# A nanobody against a Planctomycetota phosphohistidine phosphatase

The target was a phosphohistidine phosphatase from Planctomycetota, possibly a single domain of it.

Target sequence: MELFVIRHAKAADRDPEQWPDDSLRPLTREGAREFERVARRVGKWRPGVDMVLSSGWLRAWDTARILQAHAGWPKPARTKLLEGSDAGSVAAIAAFIAEQPVVARIAIVGHEPVLGHLVSALVSSNSGLRLDLRKGSVAWLRGAPGAMELCGLLVPAMLRTR

Starting nanobody, numbered sequentially along the chain: QVQLVESGGGVVQAGGSLRLSCAASGSIFSLDMAAWYRQAPGNVRRLVAAIFAETGTTNYEDSVRGRFTISRDNAENTVSLQMNSLKPEDTAIYYCNVLYEPSRSGPVTSSWGQGTQVTVSS

Here is the predicted structure of the unmutated complex.
Amino acid sequence: MELFVIRHAKAADRDPEQWPDDSLRPLTREGAREFERVARRVGKWRPGVDMVLSSGWLRAWDTARILQAHAGWPKPARTKLLEGSDAGSVAAIAAFIAEQPVVARIAIVGHEPVLGHLVSALVSSNSGLRLDLRKGSVAWLRGAPGAMELCGLLVPAMLRTR
Amino acid sequence: QVQLVESGGGVVQAGGSLRLSCAASGSIFSLDMAAWYRQAPGNVRRLVAAIFAETGTTNYEDSVRGRFTISRDNAENTVSLQMNSLKPEDTAIYYCNVLYEPSRSGPVTSSWGQGTQVTVSS
Repeated sequence: MELFVIRHAKAADRDPEQWPDDSLRPLTREGAREFERVARRVGKWRPGVDMVLSSGWLRAWDTARILQAHAGWPKPARTKLLEGSDAGSVAAIAAFIAEQPVVARIAIVGHEPVLGHLVSALVSSNSGLRLDLRKGSVAWLRGAPGAMELCGLLVPAMLRTR
Repeated sequence: QVQLVESGGGVVQAGGSLRLSCAASGSIFSLDMAAWYRQAPGNVRRLVAAIFAETGTTNYEDSVRGRFTISRDNAENTVSLQMNSLKPEDTAIYYCNVLYEPSRSGPVTSSWGQGTQVTVSS
């Protein structure tokens, strides 16, 4: 299978007065613009994926909508599975991925530290791969869950023009 | 599928320098990006440096920033890692990774080198 693990793009700084519900904290204009370039690149790598799943939190959801618009990927679906922040969330996401068809191509949009821990759980324990995904980064994995291999890592800074 | 051949590893004293090279053989229509990873004994494989072919933009892990330089030689179809001011903590197997299009119609794919050992002694 192929899996794209995506951390939401750069969002506004935390501000309880402006966003008392932190799930409504938006992307910055610059974060959205940077992620449009990321989305266009991954769309060239894989013009089609079978599904795009996202946290329902606005910054993740808007990141998934940029993938729809600029990678040409399917309309994203919200899931509370990607909204969690604990070890139970990592195990639940990994179990969901393991239930998918062997040929599935899936993108997930979520939050750190859960996504970094998920990558560690999906790769071979012998590889010892550890990622700390920067905002707007895409980790491209291939293989069977628990024995997946990192194909590549894309960070927004790599696509910045001079 | 492209085969990657890494070279330039070896034993060096702390404060020394090494230059790693990764030569690609096989059909490449377009290189997308290249990276160096490293894995120390008993530890995890970590990204060290990456270069995006279109822009030449680079990214470095914090512990190597200012000491290591990733570069690309289009004429020789190689990716290099210049490692200066080496420390014992830099001791690891270094792996080359490339993302590329093997043909005009794609798709993008990935290849890894076999790894080259770097040992920094005090």

All structures and binding changes described here are a computational model's predictions, and none was observed in an experiment.

## The CDRs against the target's helices

The first candidate, L99R in CDR3, was predicted to weaken binding greatly. Leu99 had rested against Trp45, a helical residue of the target, and with arginine the model found no reliable placement for the nanobody. A charged guanidinium group was probably a poor substitute for a hydrocarbon beside that indole, particularly with the target's Arg41, Lys44 and Arg46 in the same stretch. The starting design remained the running best.

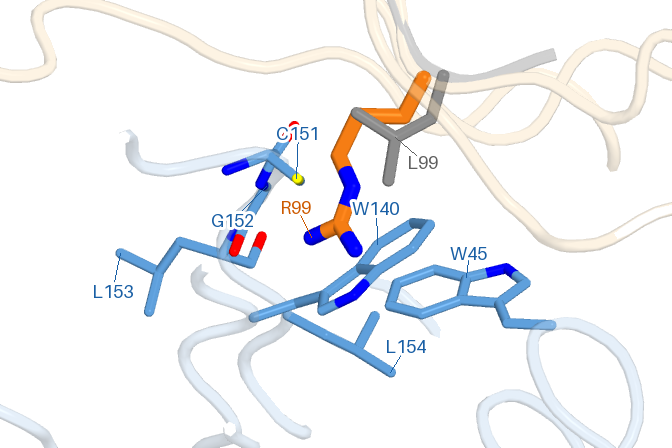
L99R is overlaid on the earlier pose near target Trp45, Trp140 and Cys151 to Leu154, with the old side chain gray, the new one orange and target residues blue. Dashes in these pictures mark polar contacts in a single prediction; the discussion ignores those that don't recur across predictions.

F52Y, in CDR2, scored far below the running best. Phe52 had lain against the target's Arg41, Met158 and Leu159, whereas the tyrosine variant could not be positioned with confidence. The only addition was a hydroxyl, which suggested that the site lacked either room for it or a hydrogen-bonding partner.

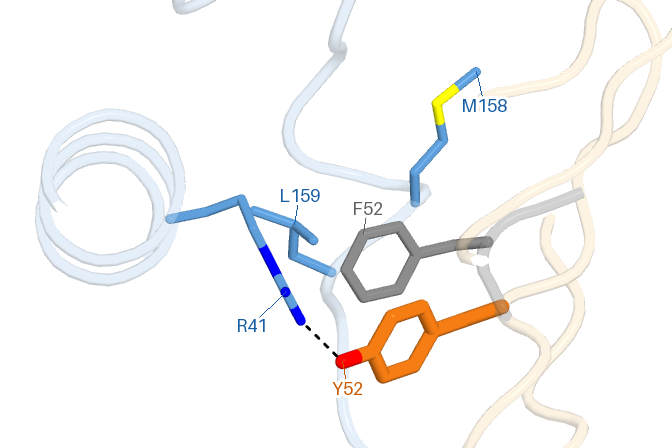
F52Y is shown with target Arg41, Met158 and Leu159.

In CDR1, D32Q was predicted to be strongly deleterious. Asp32 had formed a salt bridge with target Arg41 and a hydrogen bond with target Trp45, and no dependable complex emerged without it. Glutamine can still accept hydrogen bonds, but it is neutral and longer, and either difference could have upset the arrangement.

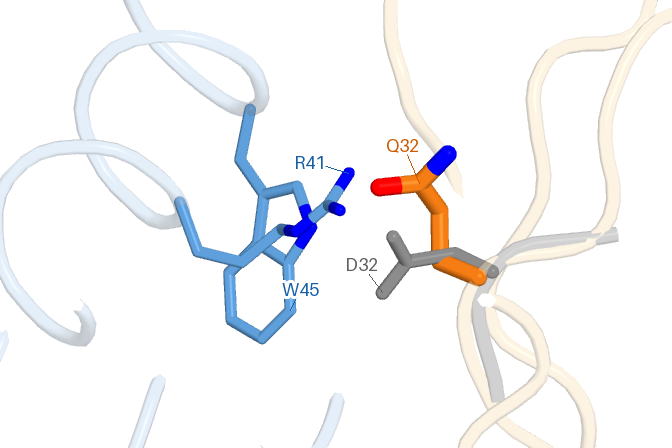
D32Q is superimposed on the earlier pose beside target Arg41 and Trp45.

The next candidate, F52T, was inferior by the score. It too left the binding mode uncertain. Threonine is small and partly polar, and presumably could not cover the surface that the phenyl ring had occupied across the target's Arg41, Met158 and Leu159. Phe52 stayed.

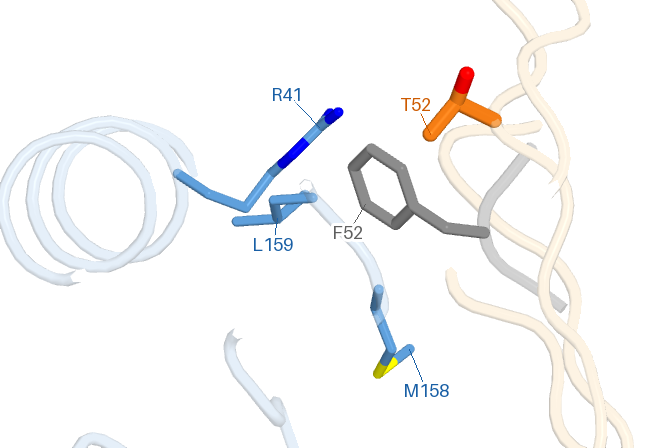
F52T appears alongside target Arg41, Met158 and Leu159.

With D32W, predicted binding was much weaker. The model could not settle on a pose once a bulky indole replaced the small carboxylate. Tryptophan can stack against arginine, but it cannot form the salt bridge to target Arg41 or accept a hydrogen bond from target Trp45 as aspartate can.

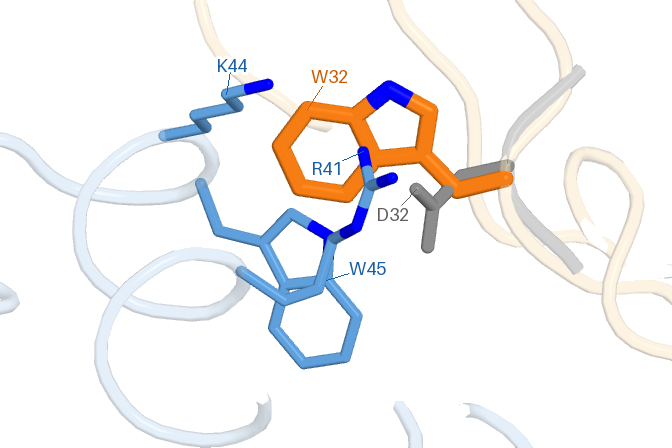
D32W is placed on the earlier pose with target Arg41, Lys44 and Trp45.

M33A, at the neighbouring CDR1 position, was far inferior by the score. Met33 had made a nonpolar contact with the target's Met158, and the alanine variant had no trustworthy pose. Cutting the flexible side chain back to a methyl probably left a gap in the hydrophobic packing.

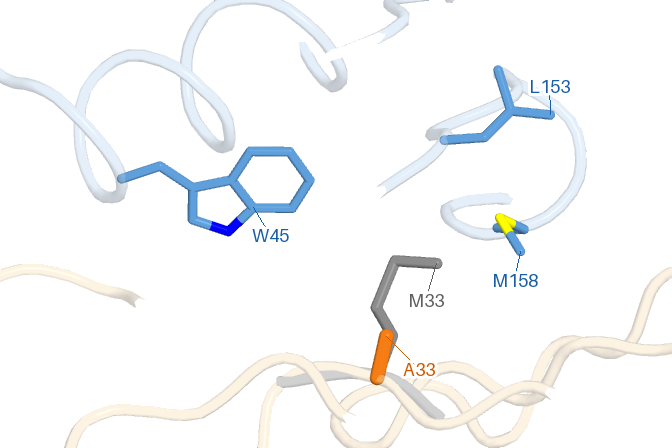
M33A is overlaid on the earlier pose near target Trp45, Leu153 and Met158.

A candidate combining D32E with P107M in CDR3 scored below the running best. Asp32 had engaged the target's Arg41 and Trp45, while Pro107 had only grazed target Arg46. Glutamate kept the charge but lengthened its reach, and methionine removed the proline's restraint on the backbone. The resulting complex was too uncertain to interpret, and the loss could not be assigned to either change. The starting design was still the running best.

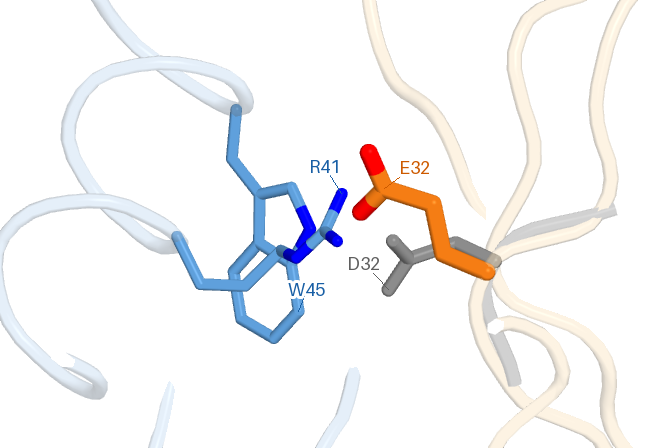
The D32E change is shown on the earlier pose with target Arg41 and Trp45.

## CDR3 around the target's Trp45

L99F and V108I, made together in CDR3, were predicted to strengthen binding greatly. Leu99 had packed on target Trp45, and Phe99 reached further, to Trp140 and Gly152 in the target's strands. Ile108 retained valine's contact with Trp45 and its backbone hydrogen bond to target Arg46, and added packing against target Lys44.

The nanobody also shifted, bringing its Met33 against target Arg41 and its framework Leu47 against target Val155 and Ala157. Fuller hydrophobic coverage around Trp45 was a plausible explanation, although the two changes and the shift could not be separated. Both changes were carried forward in the new running best.

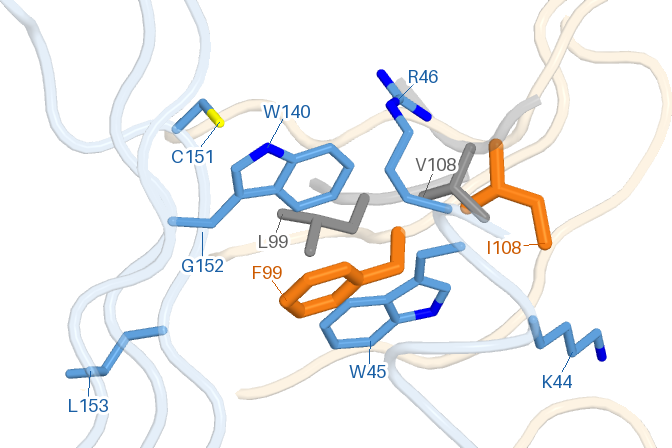
L99F and V108I are shown among target Lys44, Trp45, Arg46, Trp140 and Cys151 to Leu153.

On that background, I108L was predicted to be highly deleterious. Leucine still touched the target's Lys44 and Trp45, but the backbone hydrogen bond to target Arg46 disappeared. Elsewhere in CDR3, Asn97 lost its hydrogen bonds to the target backbone at Cys151 and Leu153, and Ser110 came away from target Trp140. Since leucine and isoleucine are isomers, the effect pointed to shape. Valine and isoleucine both branch at the beta carbon, which favors an extended backbone and may have held this part of the loop in register. Ile108 was kept.

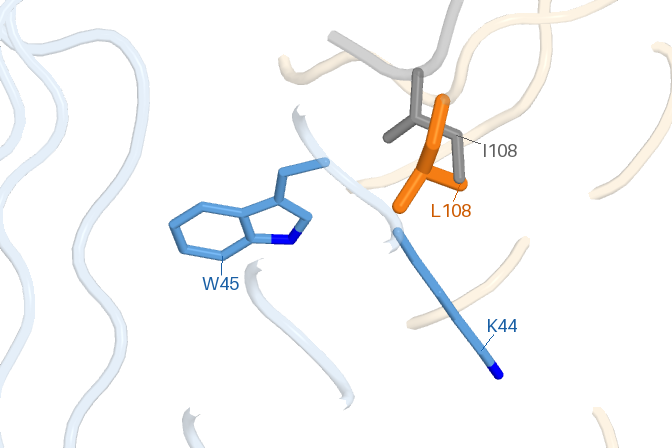
I108L is shown against target Lys44 and Trp45.

## Contacts across the CDRs

The pair D32Y and F52W scored far below the running best. In the shifted pose, Asp32 had salt bridges to both Arg41 and Lys44 of the target, as well as its hydrogen bond to Trp45, and Phe52 still lay on target Arg41, Met158 and Leu159. The double variant yielded no convincing arrangement. It removed a charge and enlarged both side chains near Arg41, so either change might have been responsible.

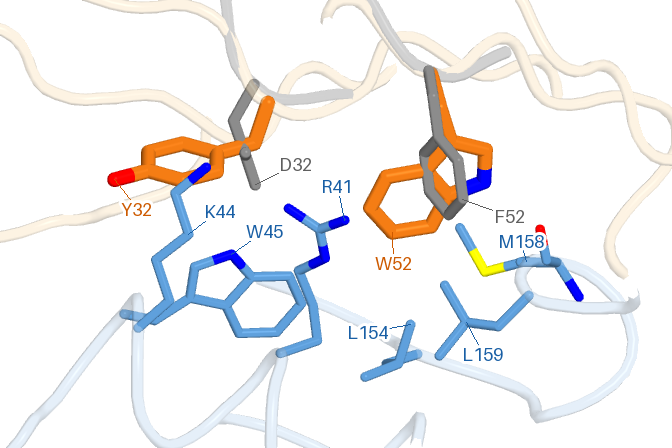
D32Y and F52W are superimposed on the earlier pose with target Arg41, Lys44, Trp45, Leu154, Met158 and Leu159.

T109N with S110V, near the end of CDR3, was predicted to weaken binding. Thr109 had hydrogen-bonded to target Arg142, whereas Asn109 found no consistent partner. Val110 packed against the target's Trp140 and Cys151 but, lacking a hydroxyl, gave up serine's hydrogen bond to the Cys151 backbone. The binder also lost the contacts of Met33 with target Arg41 and Leu47 with target Ala157, and the hydrogen bond from Asn97 to target Leu153. Small hydroxyl side chains seemed to suit these strands, though neither change was tested separately and neither was retained.

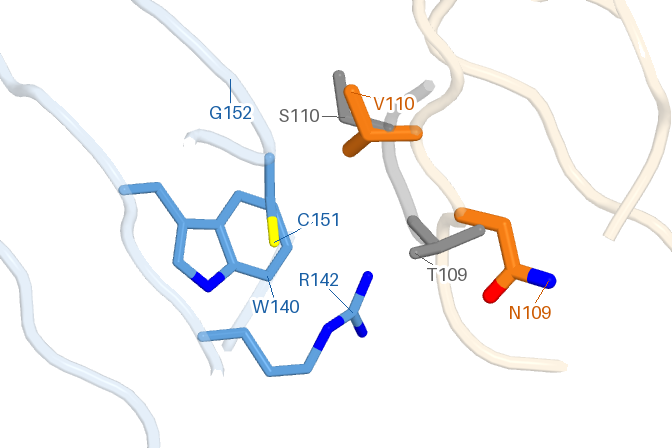
T109N and S110V are shown with target Trp140, Arg142, Cys151 and Gly152.

D32E, this time alone, was far inferior to the running best by the score. The model no longer placed the nanobody reliably, even though the charge was preserved. Aspartate had reached the target's Arg41, Lys44 and Trp45 at once, and an extra methylene probably moved the carboxylate out of that geometry. The position appeared to depend on length, so negative charge alone was not enough.

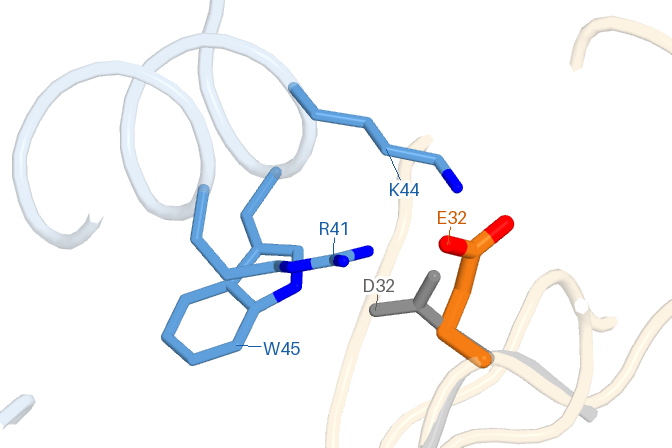
D32E is overlaid on the earlier pose beside target Arg41, Lys44 and Trp45.

For N59D in CDR2, the prediction was a large loss of binding. Asn59 had packed on target Met158 and hydrogen-bonded to the backbone of Met158 and Arg160, and the aspartate variant gave no well-defined complex. An acid near an arginine might look attractive, but these hydrogen bonds were to the main chain. The asparagine amide can donate to a backbone carbonyl and a carboxylate cannot, which was the likeliest explanation.

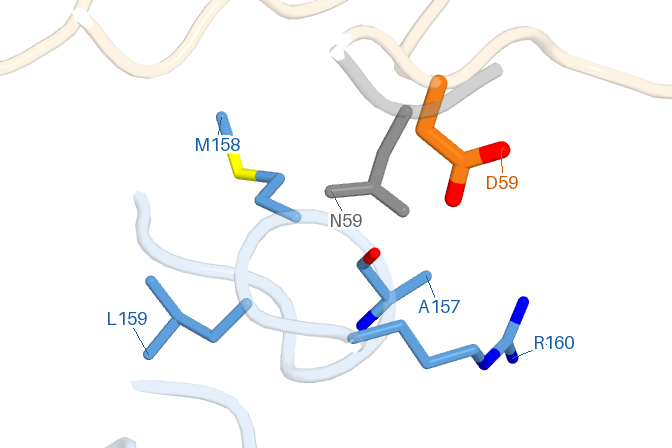
N59D is shown next to target Ala157, Met158, Leu159 and Arg160.

## CDR3 between the target's basic residues and strands

P107E was predicted to be beneficial. Where proline had only brushed target Arg46, glutamate packed against it and formed a salt bridge with Arg105 on a target strand. The binder's Asn59 also gained packing against target Arg160. The acid probably suited this position because it reached a basic side chain without displacing any substantial contact. Glu107 joined Phe99 and Ile108 in the running best.

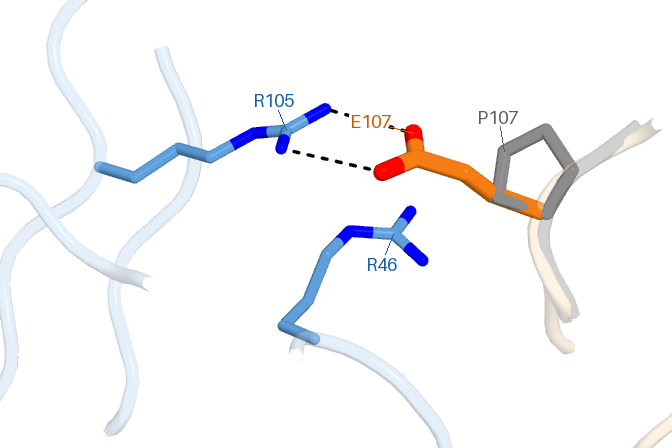
P107E is shown with target Arg46 and Arg105.

The candidate carrying I108M and S110D scored far below that design. Ile108 had packed on the target's Lys44 and Trp45 with its backbone bonded to Arg46, while Ser110 had touched target Trp140 and hydrogen-bonded to the Cys151 backbone. No credible pose remained. Methionine lacks the beta branch, and aspartate would put a charge where a hydroxyl had met the main chain. Both were plausible liabilities, but their shares were unknown.

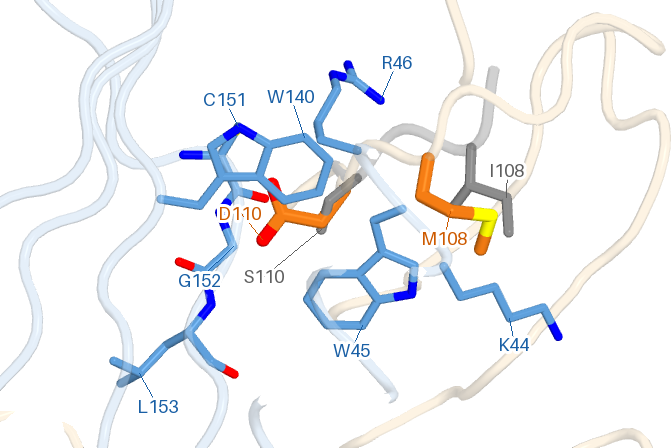
I108M and S110D are placed on the earlier pose among target Lys44, Trp45, Arg46, Trp140 and Cys151 to Leu153.

F99I was superior by the score. Isoleucine kept the packing against the target's Trp45 and Trp140 but no longer touched Gly152. Elsewhere, the binder's Glu54 and Asp62 formed salt bridges with target Lys44 and Arg160, respectively, and Ser110 packed against target Cys151. The contacts of Met33 with target Arg41 and Leu47 with target Ala157 were lost, as was the packing of Asn59 on target Arg160.

The local contacts alone did not explain the gain. A more compact hydrophobic side chain may have let the nanobody settle so that the outlying charges could pair. Ile99 was carried forward in the new running best.

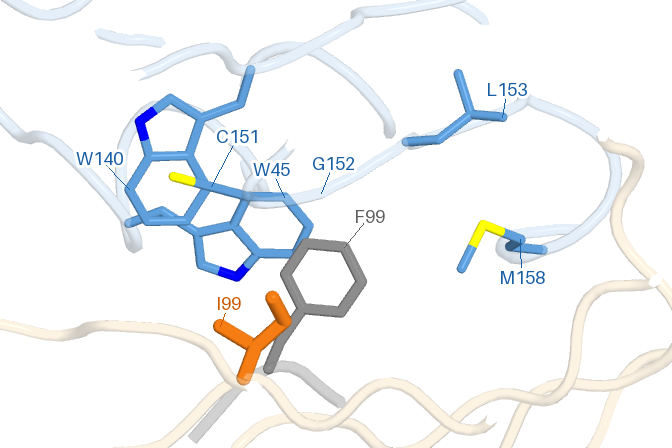
F99I is shown with target Trp45, Trp140, Cys151 to Leu153 and Met158.

## CDR1 and CDR2 near the target's Arg41

Applied to this design, D32Y and F52W were predicted to weaken binding sharply. The nanobody adopted a different pose. Tyr32 lay against the target's Met51 and Ala77, in place of aspartate's contacts with Arg41, Lys44 and Trp45. Trp52 lay against the target's Asp50, Met51, Pro101 and Ala104, away from the Arg41, Met158 and Leu159 patch. The aromatic rings had found other surfaces, but these apparently did not compensate for leaving the original site. The running best was unchanged.

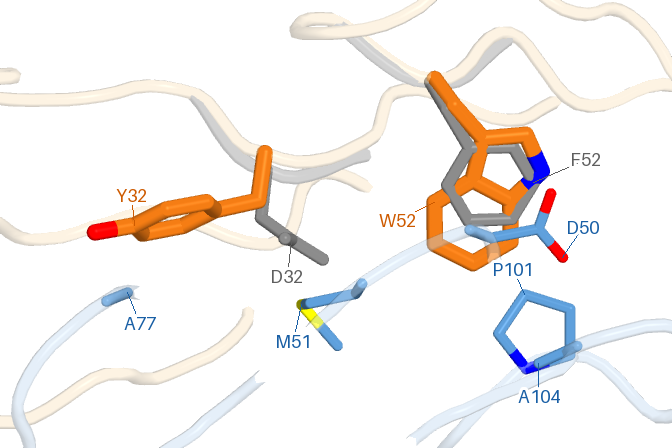
D32Y and F52W are shown with target Asp50, Met51, Ala77, Pro101 and Ala104, with the old binder laid onto the new pose.

D32Y by itself was also predicted to be strongly deleterious. A neutral ring could not reproduce the salt bridges to target Arg41 and Lys44, and the model reached no firm pose. The tyrosine was therefore sufficient for a large loss, while the separate effect of Trp52 remained unknown.

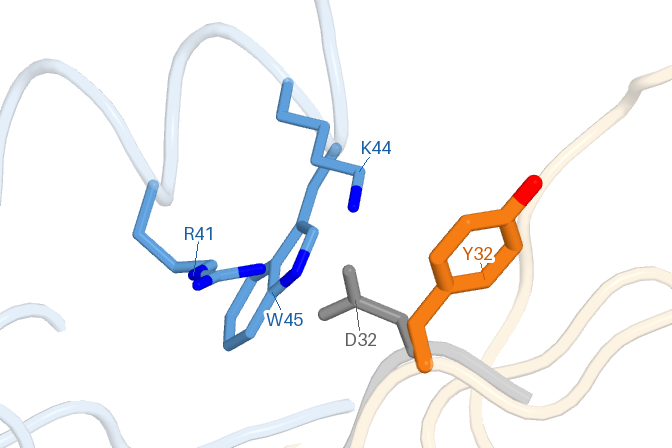
D32Y is overlaid on the earlier pose near target Arg41, Lys44 and Trp45.

## The assembled interface

The best design overall differed from the start by L99I, P107E and V108I, all in CDR3. It scored far above the starting nanobody, and its interface was predicted with confidence.

Final sequence: QVQLVESGGGVVQAGGSLRLSCAASGSIFSLDMAAWYRQAPGNVRRLVAAIFAETGTTNYEDSVRGRFTISRDNAENTVSLQMNSLKPEDTAIYYCNVIYEPSRSGEITSSWGQGTQVTVSS

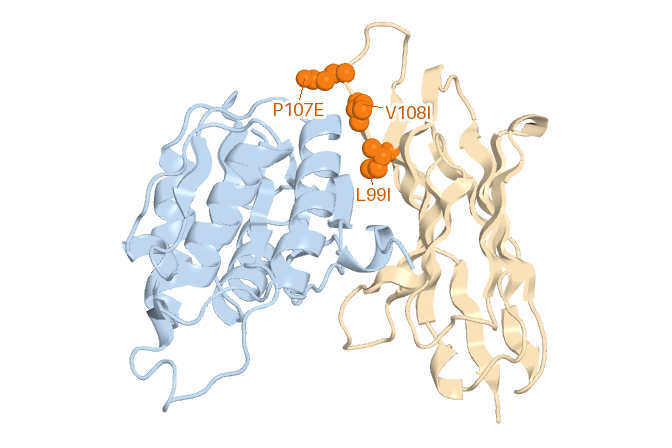
The final complex is shown with the target pale blue, the binder pale orange and the side chains that differ from the start as orange spheres.

## What this target wants from a binder

The predictions favored hydrophobic packing around the target's Trp45 and Met158, bordered by acids facing its basic residues. At binder position 99, isoleucine did best against Trp45 and Trp140. Position 108 appeared to need a beta-branched side chain, with its backbone bonded to target Arg46. Met33 and Phe52 were preferred against target Met158.

Among the binder's polar residues, the model favored the short carboxylate of Asp32 for target Arg41, Lys44 and Trp45, and Glu107 for target Arg105. It also favored keeping the Asn59 amide against the target backbone and, on the evidence of paired changes only, the hydroxyls of Thr109 and Ser110.

Other modelled contacts were never varied. The binder's Tyr37, Asn97 and Trp112 hydrogen-bonded to the target backbone between Leu150 and Leu153, and framework residues from Gln39 to Arg46 met the target loop from Gly128 to Asp132. The binder's Glu54, Glu61 and Asp62 paired with target Lys44, Arg134 and Arg160.

The predictions argued against positive charge at binder position 99, an acid at 59, leucine at 108, alanine at 33, tyrosine or threonine at 52, and every replacement tried for Asp32. Even conservative changes could be costly, so the model favored matching each side chain's length, branching and hydrogen-bonding role as well as its general chemistry.